# Reshaping a minibinder against CBR-MIF-4

The binder covers a surface of the Caenorhabditis protein CBR-MIF-4 formed by helices and a short loop. Tyrosine, valine and isoleucine side chains make up a nonpolar patch, with acidic residues and lysines around it. The binder is an 83-residue helical miniprotein that meets this surface with its third and fourth helices.

Target sequence: MQIVRIQTNIRAADVPEKLEQDVSYGLSVVMEMPSDKFVVIVEPAVRIRIGFEAKETTVAVVQFQTTRPSPRTENDIYAKKLTSILCDQLKLDSSRIFISFDFRDAKSFATQGKTIASLYE

Starting binder sequence: SLVDEIIREIMGLEEFPEEDLAEIFERYLSLYEDSEDELFDFAAEVYKRIHEQGLGPGIEEHIVETMLAVVREVRKRIRARQQ

A model of the two together, with the target as the first chain:
């Protein structure tokens, strides 16, 4: 089970309507999980600044929470796919996309009124 | 496009037998054994198109799980060749 939160300072009108869907399909394929295992949240028009020397430029910050432990090499694949989707859909350079990978123990994540651990015992 | 072609073949099946689905997916997905990125891009677009057919969650899940199983096998072959 995954929660993917995408925050950007791009205006809501400039974020493609199907971004959440395209992220779900792309991650579904690279993680080899059906898209119903993904919750994608897009927050446009967020105030974001990177560093002190950068001029205000468009950016996206991603929090990728998952209950599947994954080694660095798999996270590289996920980061590459996410970055590619966001570069294409949001018209960003890859240097403007920052991704945090957060592992959540299956006992610390719930849906359907149960922990993930209880649903898949 | 190859996406249009694979969707036509899948939708031409009756009752979507797993063996026939797997054969179709193997033929098309194996065309991308040179690049994981191209494999993923093609499979993600196919997934989107399958959903757009409106087949209902049970049938869609069956087709997609078959696709993802073939993606997994093609990925193994790509990684084995890169060793």
């Amino acid at each position: 089970m995954q929660i993917v939160r995408i925050q950007t300072n791009i205006r809501a009108a400039d974020v493609p309507e199907k971004l959440e869907q395209d992220v779900s399909y792309g991650l579904s394929v690279v993680m080899e999980m059906p898209s119903d295992k993904f919750v994608v949240i897009v927050e446009p028009a967020v105030r974001i600044r990177i560093g002190f020397e950068a001029k205000e430029t468009t950016v996206a910050v991603v929090q990728f929470q998952t209950t599947r432990p994954s080694p660095r090499t798999e996270n590289d694949i996920y980061a590459k796919k996410l970055t590619s989707i966001l570069c294409d859909q949001l018209k960003l350079d890859s240097s403007r996309i920052f991704i945090s990978f957060d592992f959540r123990d299956a006992k610390s994540f719930a849906t359907q009124g149960k922990t993930i651990a209880s649903l898949y015992e | 496009s190859l996406v249009d072609e694979i969707i036509r073949e899948i939708m031409g099946l009756e009752e979507f037998p797993e063996e026939d689905l797997a054969e179709i997916f193997e033929r098309y997905l194996s065309l991308y054994e040179d690049s994981e990125d191209e494999l993923f891009d093609f499979a993600a677009e196919v997934y989107k198109r399958i959903h757009e057919q409106g087949l209902g969650p049970g049938i869609e899940e069956h087709i997609v799980e078959t696709m993802l199983a073939v993606v997994r096998e093609v990925r193994k072959r790509i990684r084995a060749r890169q060793q």

All structures and binding effects here are inferred by computation, not observed in experiments. Each mutant is made from the best design so far, called the baseline, and compared with it.

## 1. E61R

Binder Glu61, on helix 4, has no stable contact with the target. With E61R, the binder is predicted to bind more tightly than the starting design.

Arg61 rests against target Pro34 and forms a salt bridge with target Asp36, although it also comes near the target's positively charged Lys37. The gain probably comes from placing a complementary charge beside Asp36, where there was an acid before. E61R joins the baseline.

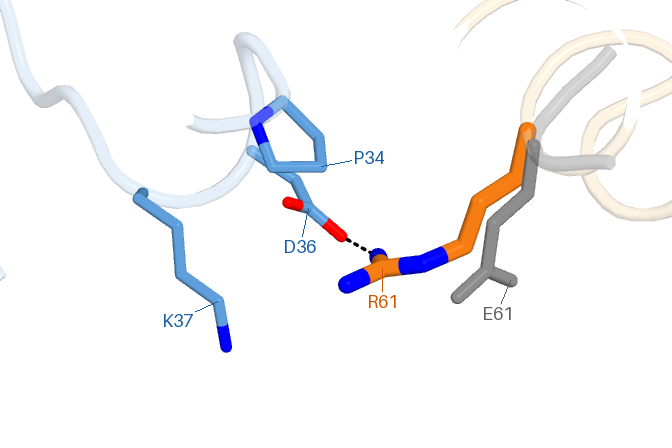
E61R beside target Pro34, Asp36 and Lys37, with the old side chain in gray, the new one in orange and target residues in blue. The close-ups each come from a single predicted structure, whose polar contacts are dashed; a bond that most other predictions lack is treated as absent in the text.

## 2. F40D

Binder Phe40, on helix 3, lies against target Val29, Val30 and Ile77. Following F40D, the complex shows essentially unchanged predicted binding.

Asp40 still touches the valines but no longer reaches Ile77. Binder Arg75 shifts its backbone hydrogen bond from target Val30 to Val29, and binder Asp37 stops packing against target Lys80. An acid may be tolerated here because attraction to nearby target Lys81 offsets the lost nonpolar contact. The baseline keeps Phe40.

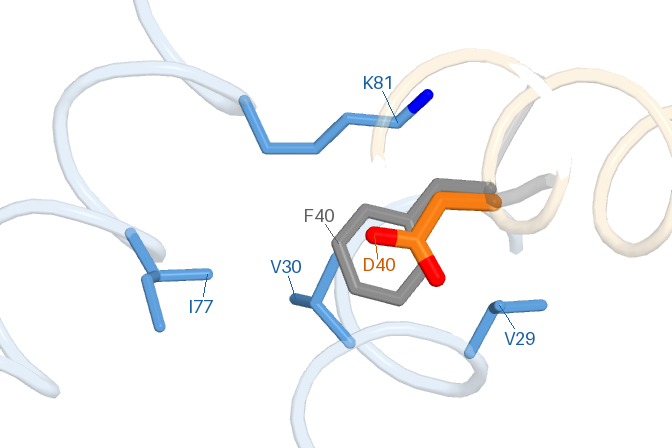
F40D with target Val29, Val30, Ile77 and Lys81.

## 3. R75A

Binder Arg75, on helix 4, donates a hydrogen bond to the backbone of target Val30 and pairs with target Glu32. The R75A variant is expected to bind far less avidly than the baseline.

Ala75 makes no lasting contact. Packing also falls away between binder Asp37 and target Lys80, binder Phe40 and target Ile77, and binder Leu68 and target Pro34. These scattered losses suggest that the arginine helps seat both helices, besides supplying a charge. Arg75 stays.

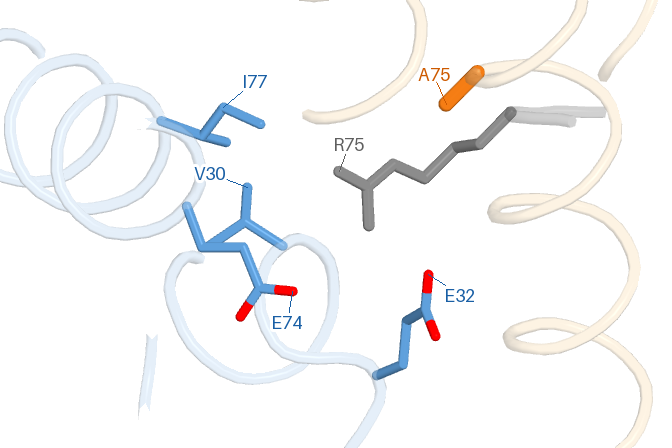
R75A with target Val30, Glu32, Glu74 and Ile77.

## 4. D41W

Binder Asp41, on helix 3, forms a salt bridge with target Lys81. Once D41W is made, the binder is predicted to grip the target more loosely than the baseline does.

Trp41 only grazes Lys81. The large ring apparently finds too little surface to compensate for the lost charge pair, and the change is dropped.

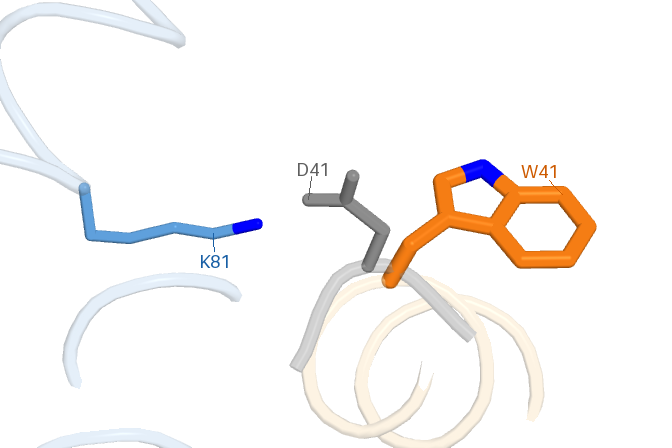
D41W beside target Lys81.

## 5. R79H

Binder Arg79, near the end of helix 4, forms a salt bridge with target Glu74. The binder bearing R79H performs like the baseline in the predictions.

His79 has no persistent partner, and binder Asp37 loses its packing against target Lys80. The bridge from position 79 seems to contribute little, as is common for charge pairs exposed to water at the edge of an interface. The baseline retains Arg79.

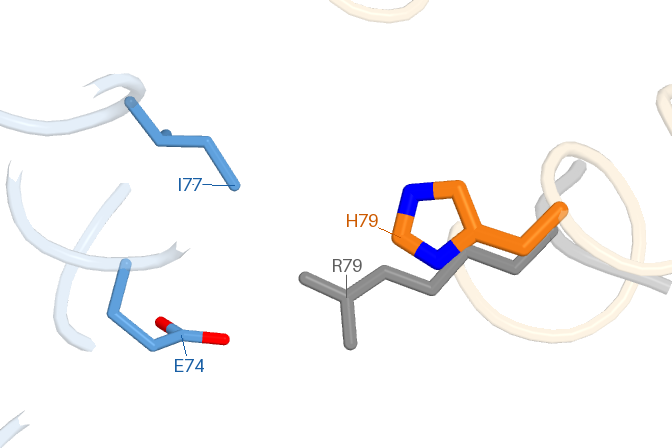
R79H with target Glu74 and Ile77.

## 6. F40K

This change puts a lysine in place of binder Phe40, whose ring touches target Val29, Val30 and Ile77. As for predicted binding, the F40K mutant ends up far worse than the baseline.

The binder cannot be placed reliably on the target, so there are no new contacts to interpret. Because aspartate is tolerated here, losing the ring is unlikely to be the whole explanation. A long, positive side chain may be repelled by nearby target Lys81 while also fitting the nonpolar patch poorly. Phe40 stays.

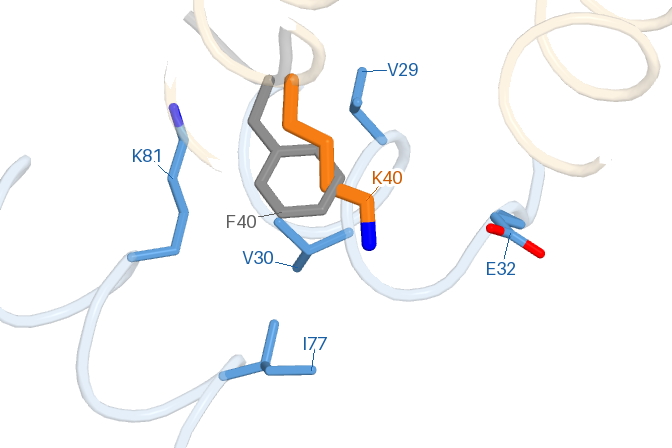
F40K with target Val29, Val30, Glu32, Ile77 and Lys81.

## 7. L68R

Binder Leu68, on helix 4, nestles against target Val29 and the target loop of Glu32, Met33 and Pro34. With L68R, the modelled binder appears to bind far less tightly.

The prediction does not settle on a trustworthy bound arrangement. A plausible reason is that leucine fits closely where the target helix turns into the loop, leaving little room or water for a longer, charged group, even with Glu32 nearby. The change is discarded.

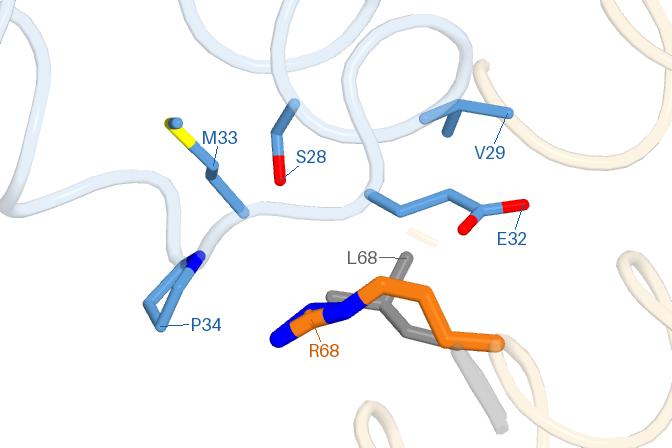
L68R with target Ser28, Val29, Glu32, Met33 and Pro34.

## 8. K48V

In the baseline, binder Lys48 on helix 3 lies along target Tyr25 and can form a salt bridge with target Asp22. Following K48V, the complex shows impaired computed binding.

Val48 keeps the Tyr25 contact but cannot pair with Asp22, and binder Asp37 no longer packs against target Lys80. Lysine probably suits this spot because it offers both a hydrocarbon stem for the ring and a charged tip for the acid. Lys48 is retained.

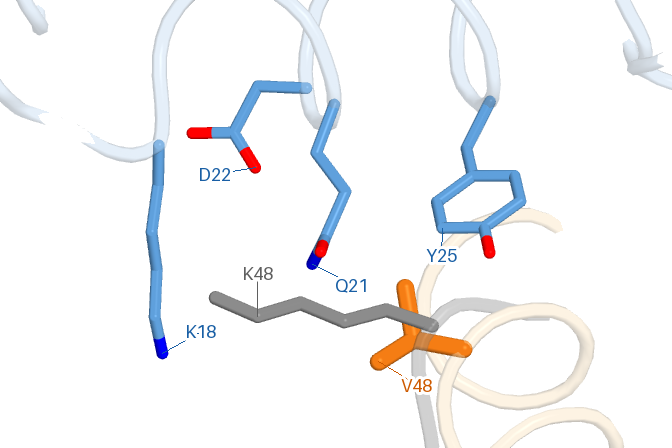
K48V with target Lys18, Gln21, Asp22 and Tyr25.

## 9. R72M

Binder Arg72, on helix 4, both leans on target Glu32 and forms a salt bridge with it. The R72M variant is predicted to bind less avidly than the baseline.

Met72 preserves the packing without the charge pair. Binder Arg75 also loses its hydrogen bond to target Val30, and binder Lys48 comes near the like charge of target Lys18. This suggests that Glu32 favors a positive neighbor over a neutral one of similar shape. Arg72 stays.

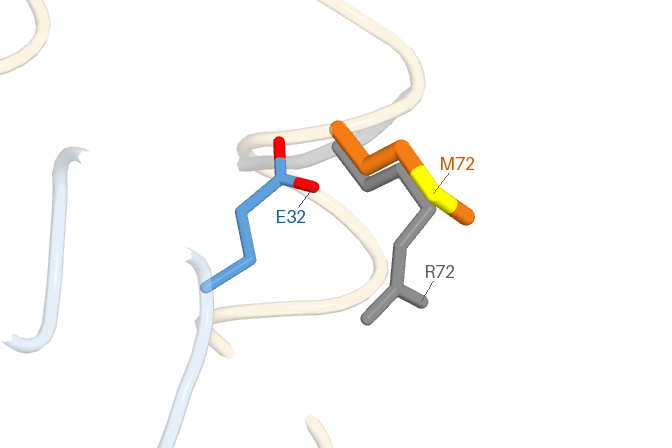
R72M beside target Glu32.

## 10. R75W

Tryptophan replaces binder Arg75, the partner of target Glu32 and the target Val30 backbone. Once R75W is made, the binder is expected to grip the target far more loosely than the baseline does.

Trp75 settles against target Ile77 and makes none of the arginine's polar contacts. Meanwhile binder Phe40 loses Ile77, and binder Arg79 loses its bridge to target Glu74. Both a small and a bulky neutral residue fare badly here, which points to the arginine's charge and hydrogen bonding more than its size. The baseline is unchanged.

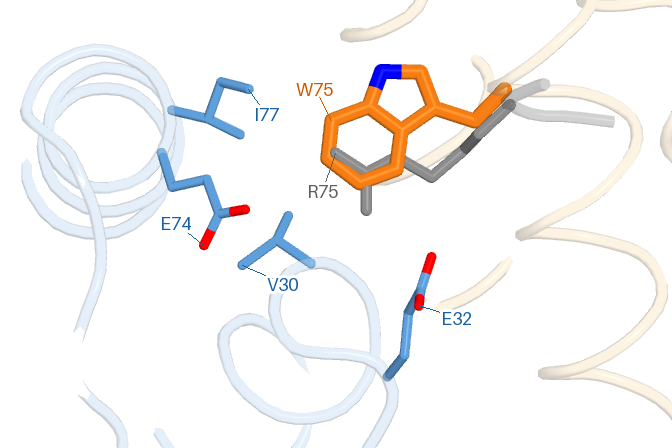
R75W with target Val30, Glu32, Glu74 and Ile77.

## 11. H51N

Binder His51, on helix 3, sits against target Tyr25. The binder bearing H51N is computed to perform like the baseline.

Asn51 maintains that contact and adds a hydrogen bond to the tyrosine. The new bond may simply replace one made with water, leaving little net gain. His51 is kept.

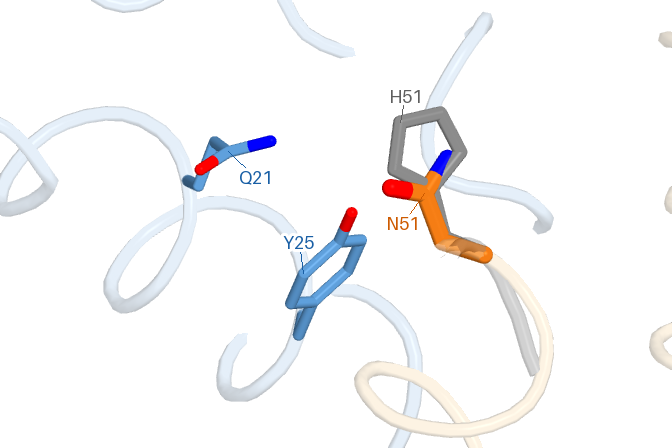
H51N with target Gln21 and Tyr25.

## 12. A44H

Binder Ala44, on helix 3, touches target Tyr25 and Val29 with its methyl group. As for A44H, the binder ends up with better predicted binding than the baseline.

His44 forms hydrogen bonds with the target backbone at Asp22 and Gly26, and with the side chains of target Asp22 and Lys81. It also fits against target Tyr25, Gly26, Lys81 and Ile85. Binder His51 gains hydrogen bonds to target Gln21 and Tyr25, while binder Tyr47 loses its packing against target Ser35 and binder Arg75 its bond to target Val30.

The imidazole ring probably helps by filling space between the target helices that alanine leaves open, while satisfying the polar groups there. A44H is carried forward with E61R.

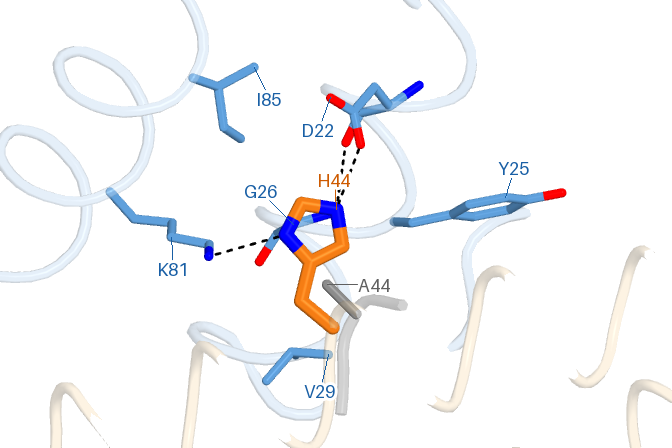
A44H with target Asp22, Tyr25, Gly26, Val29, Lys81 and Ile85.

## 13. E18R

Binder Glu18 lies on helix 2 and has no regular contact with the target. With E18R, the modelled binder appears to bind about as tightly as the baseline.

Arg18 finds no partner either, so the charge reversal is probably too distant to matter. It is not adopted.

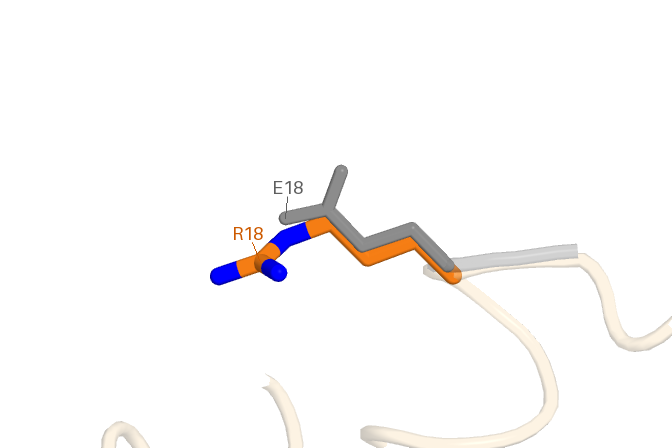
E18R, with no target residue near enough to be drawn.

## 14. R61K

Binder Arg61 touches target Pro34, pairs with target Asp36 and sits near target Lys37. Following R61K, predicted binding is about the same.

Lys61 keeps the Asp36 salt bridge but gives up both the Pro34 contact and the close approach to Lys37. Since lysine matches arginine and arginine improves on glutamate, positive charge seems to be the useful feature. Arg61 remains in the baseline.

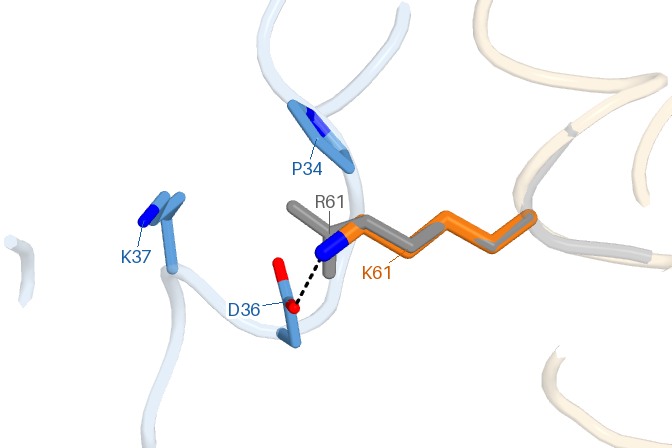
R61K with target Pro34, Asp36 and Lys37.

## 15. Y47E

Binder Tyr47, on helix 3, lies against target Tyr25 and Ser28 and hydrogen-bonds to the backbone and side chain of target Ser35. The Y47E variant is predicted to bind more avidly than the baseline.

Glu47 still touches Tyr25 and now forms a hydrogen bond with Ser28. The Ser35 bonds disappear, as do those from binder His51 to target Gln21 and Tyr25. A carboxylate is a good acceptor for the Ser28 hydroxyl, which may help, but given the losses the contacts do not fully explain the gain. Y47E joins the baseline.

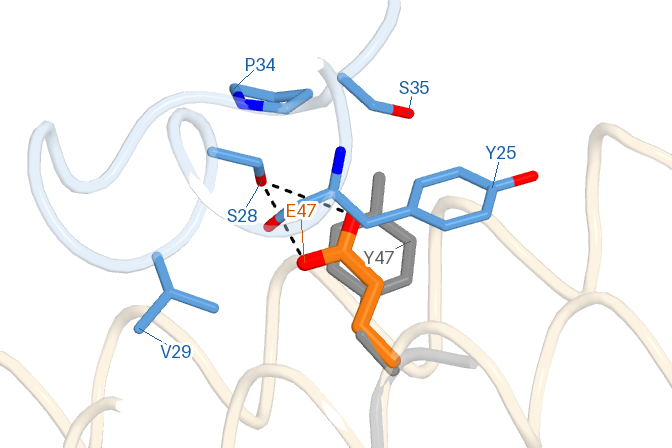
Y47E with target Tyr25, Ser28, Val29, Pro34 and Ser35.

## 16. F25Y

Binder Phe25, on helix 2, makes no sustained contact with the target. Once F25Y is made, the binder is expected to grip about as tightly as the baseline does.

The new tyrosine also stays clear of the interface, which probably explains why its hydroxyl makes little difference. Phe25 is kept.

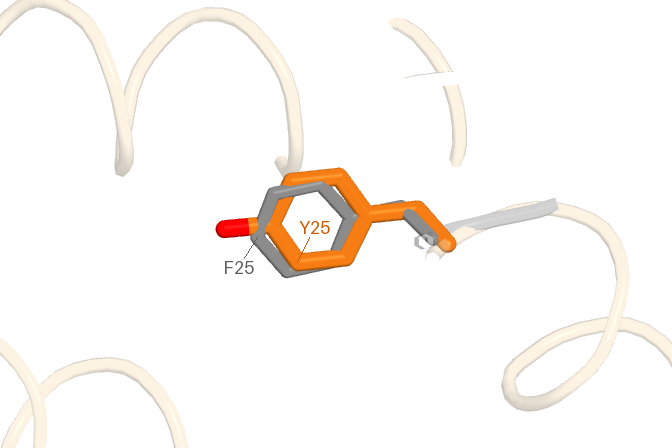
F25Y in the binder, with no target residue near enough to be drawn.

## The best design and what the target favors

The best design is A44H/Y47E/E61R. It is predicted to bind far better than the starting design, and its interface is modelled with confidence.

Final binder sequence: SLVDEIIREIMGLEEFPEEDLAEIFERYLSLYEDSEDELFDFAHEVEKRIHEQGLGPGIERHIVETMLAVVREVRKRIRARQQ

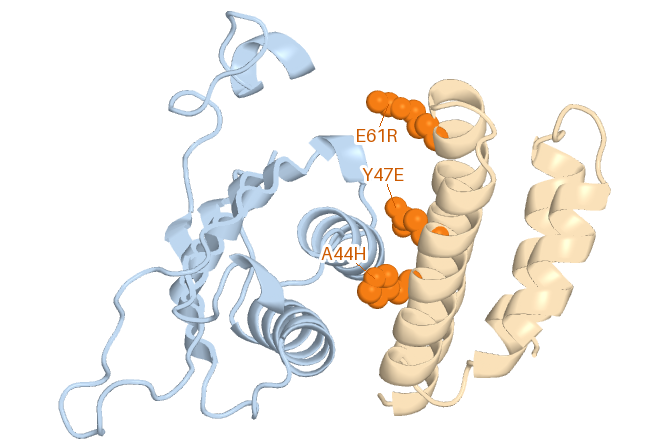
The final complex, with the target in pale blue, the binder in pale orange and the side chains changed by A44H/Y47E/E61R as orange spheres.

The predictions favor nonpolar contact around target Val29, supplied by binder Phe40, Ala43 and Leu68, surrounded by polar groups matched to the target. On binder helix 3, they favor histidine at 44 to reach between target Asp22 and Lys81, an acid at 41 for Lys81, glutamate at 47 for target Ser28, and lysine at 48 along target Tyr25.

On binder helix 4, they favor positive side chains facing the target's acids: arginine or lysine at 61 for Asp36, and arginine at 72 and especially 75 near Glu32. Binder positions 51 and 79, and the more distant 18 and 25, tolerate the changes tried.

The changes to avoid, according to the predictions, are lysine at binder position 40 (although aspartate is tolerated), arginine in place of Leu68, and nonpolar replacements for the charged residues at 41, 48, 72 and, above all, 75.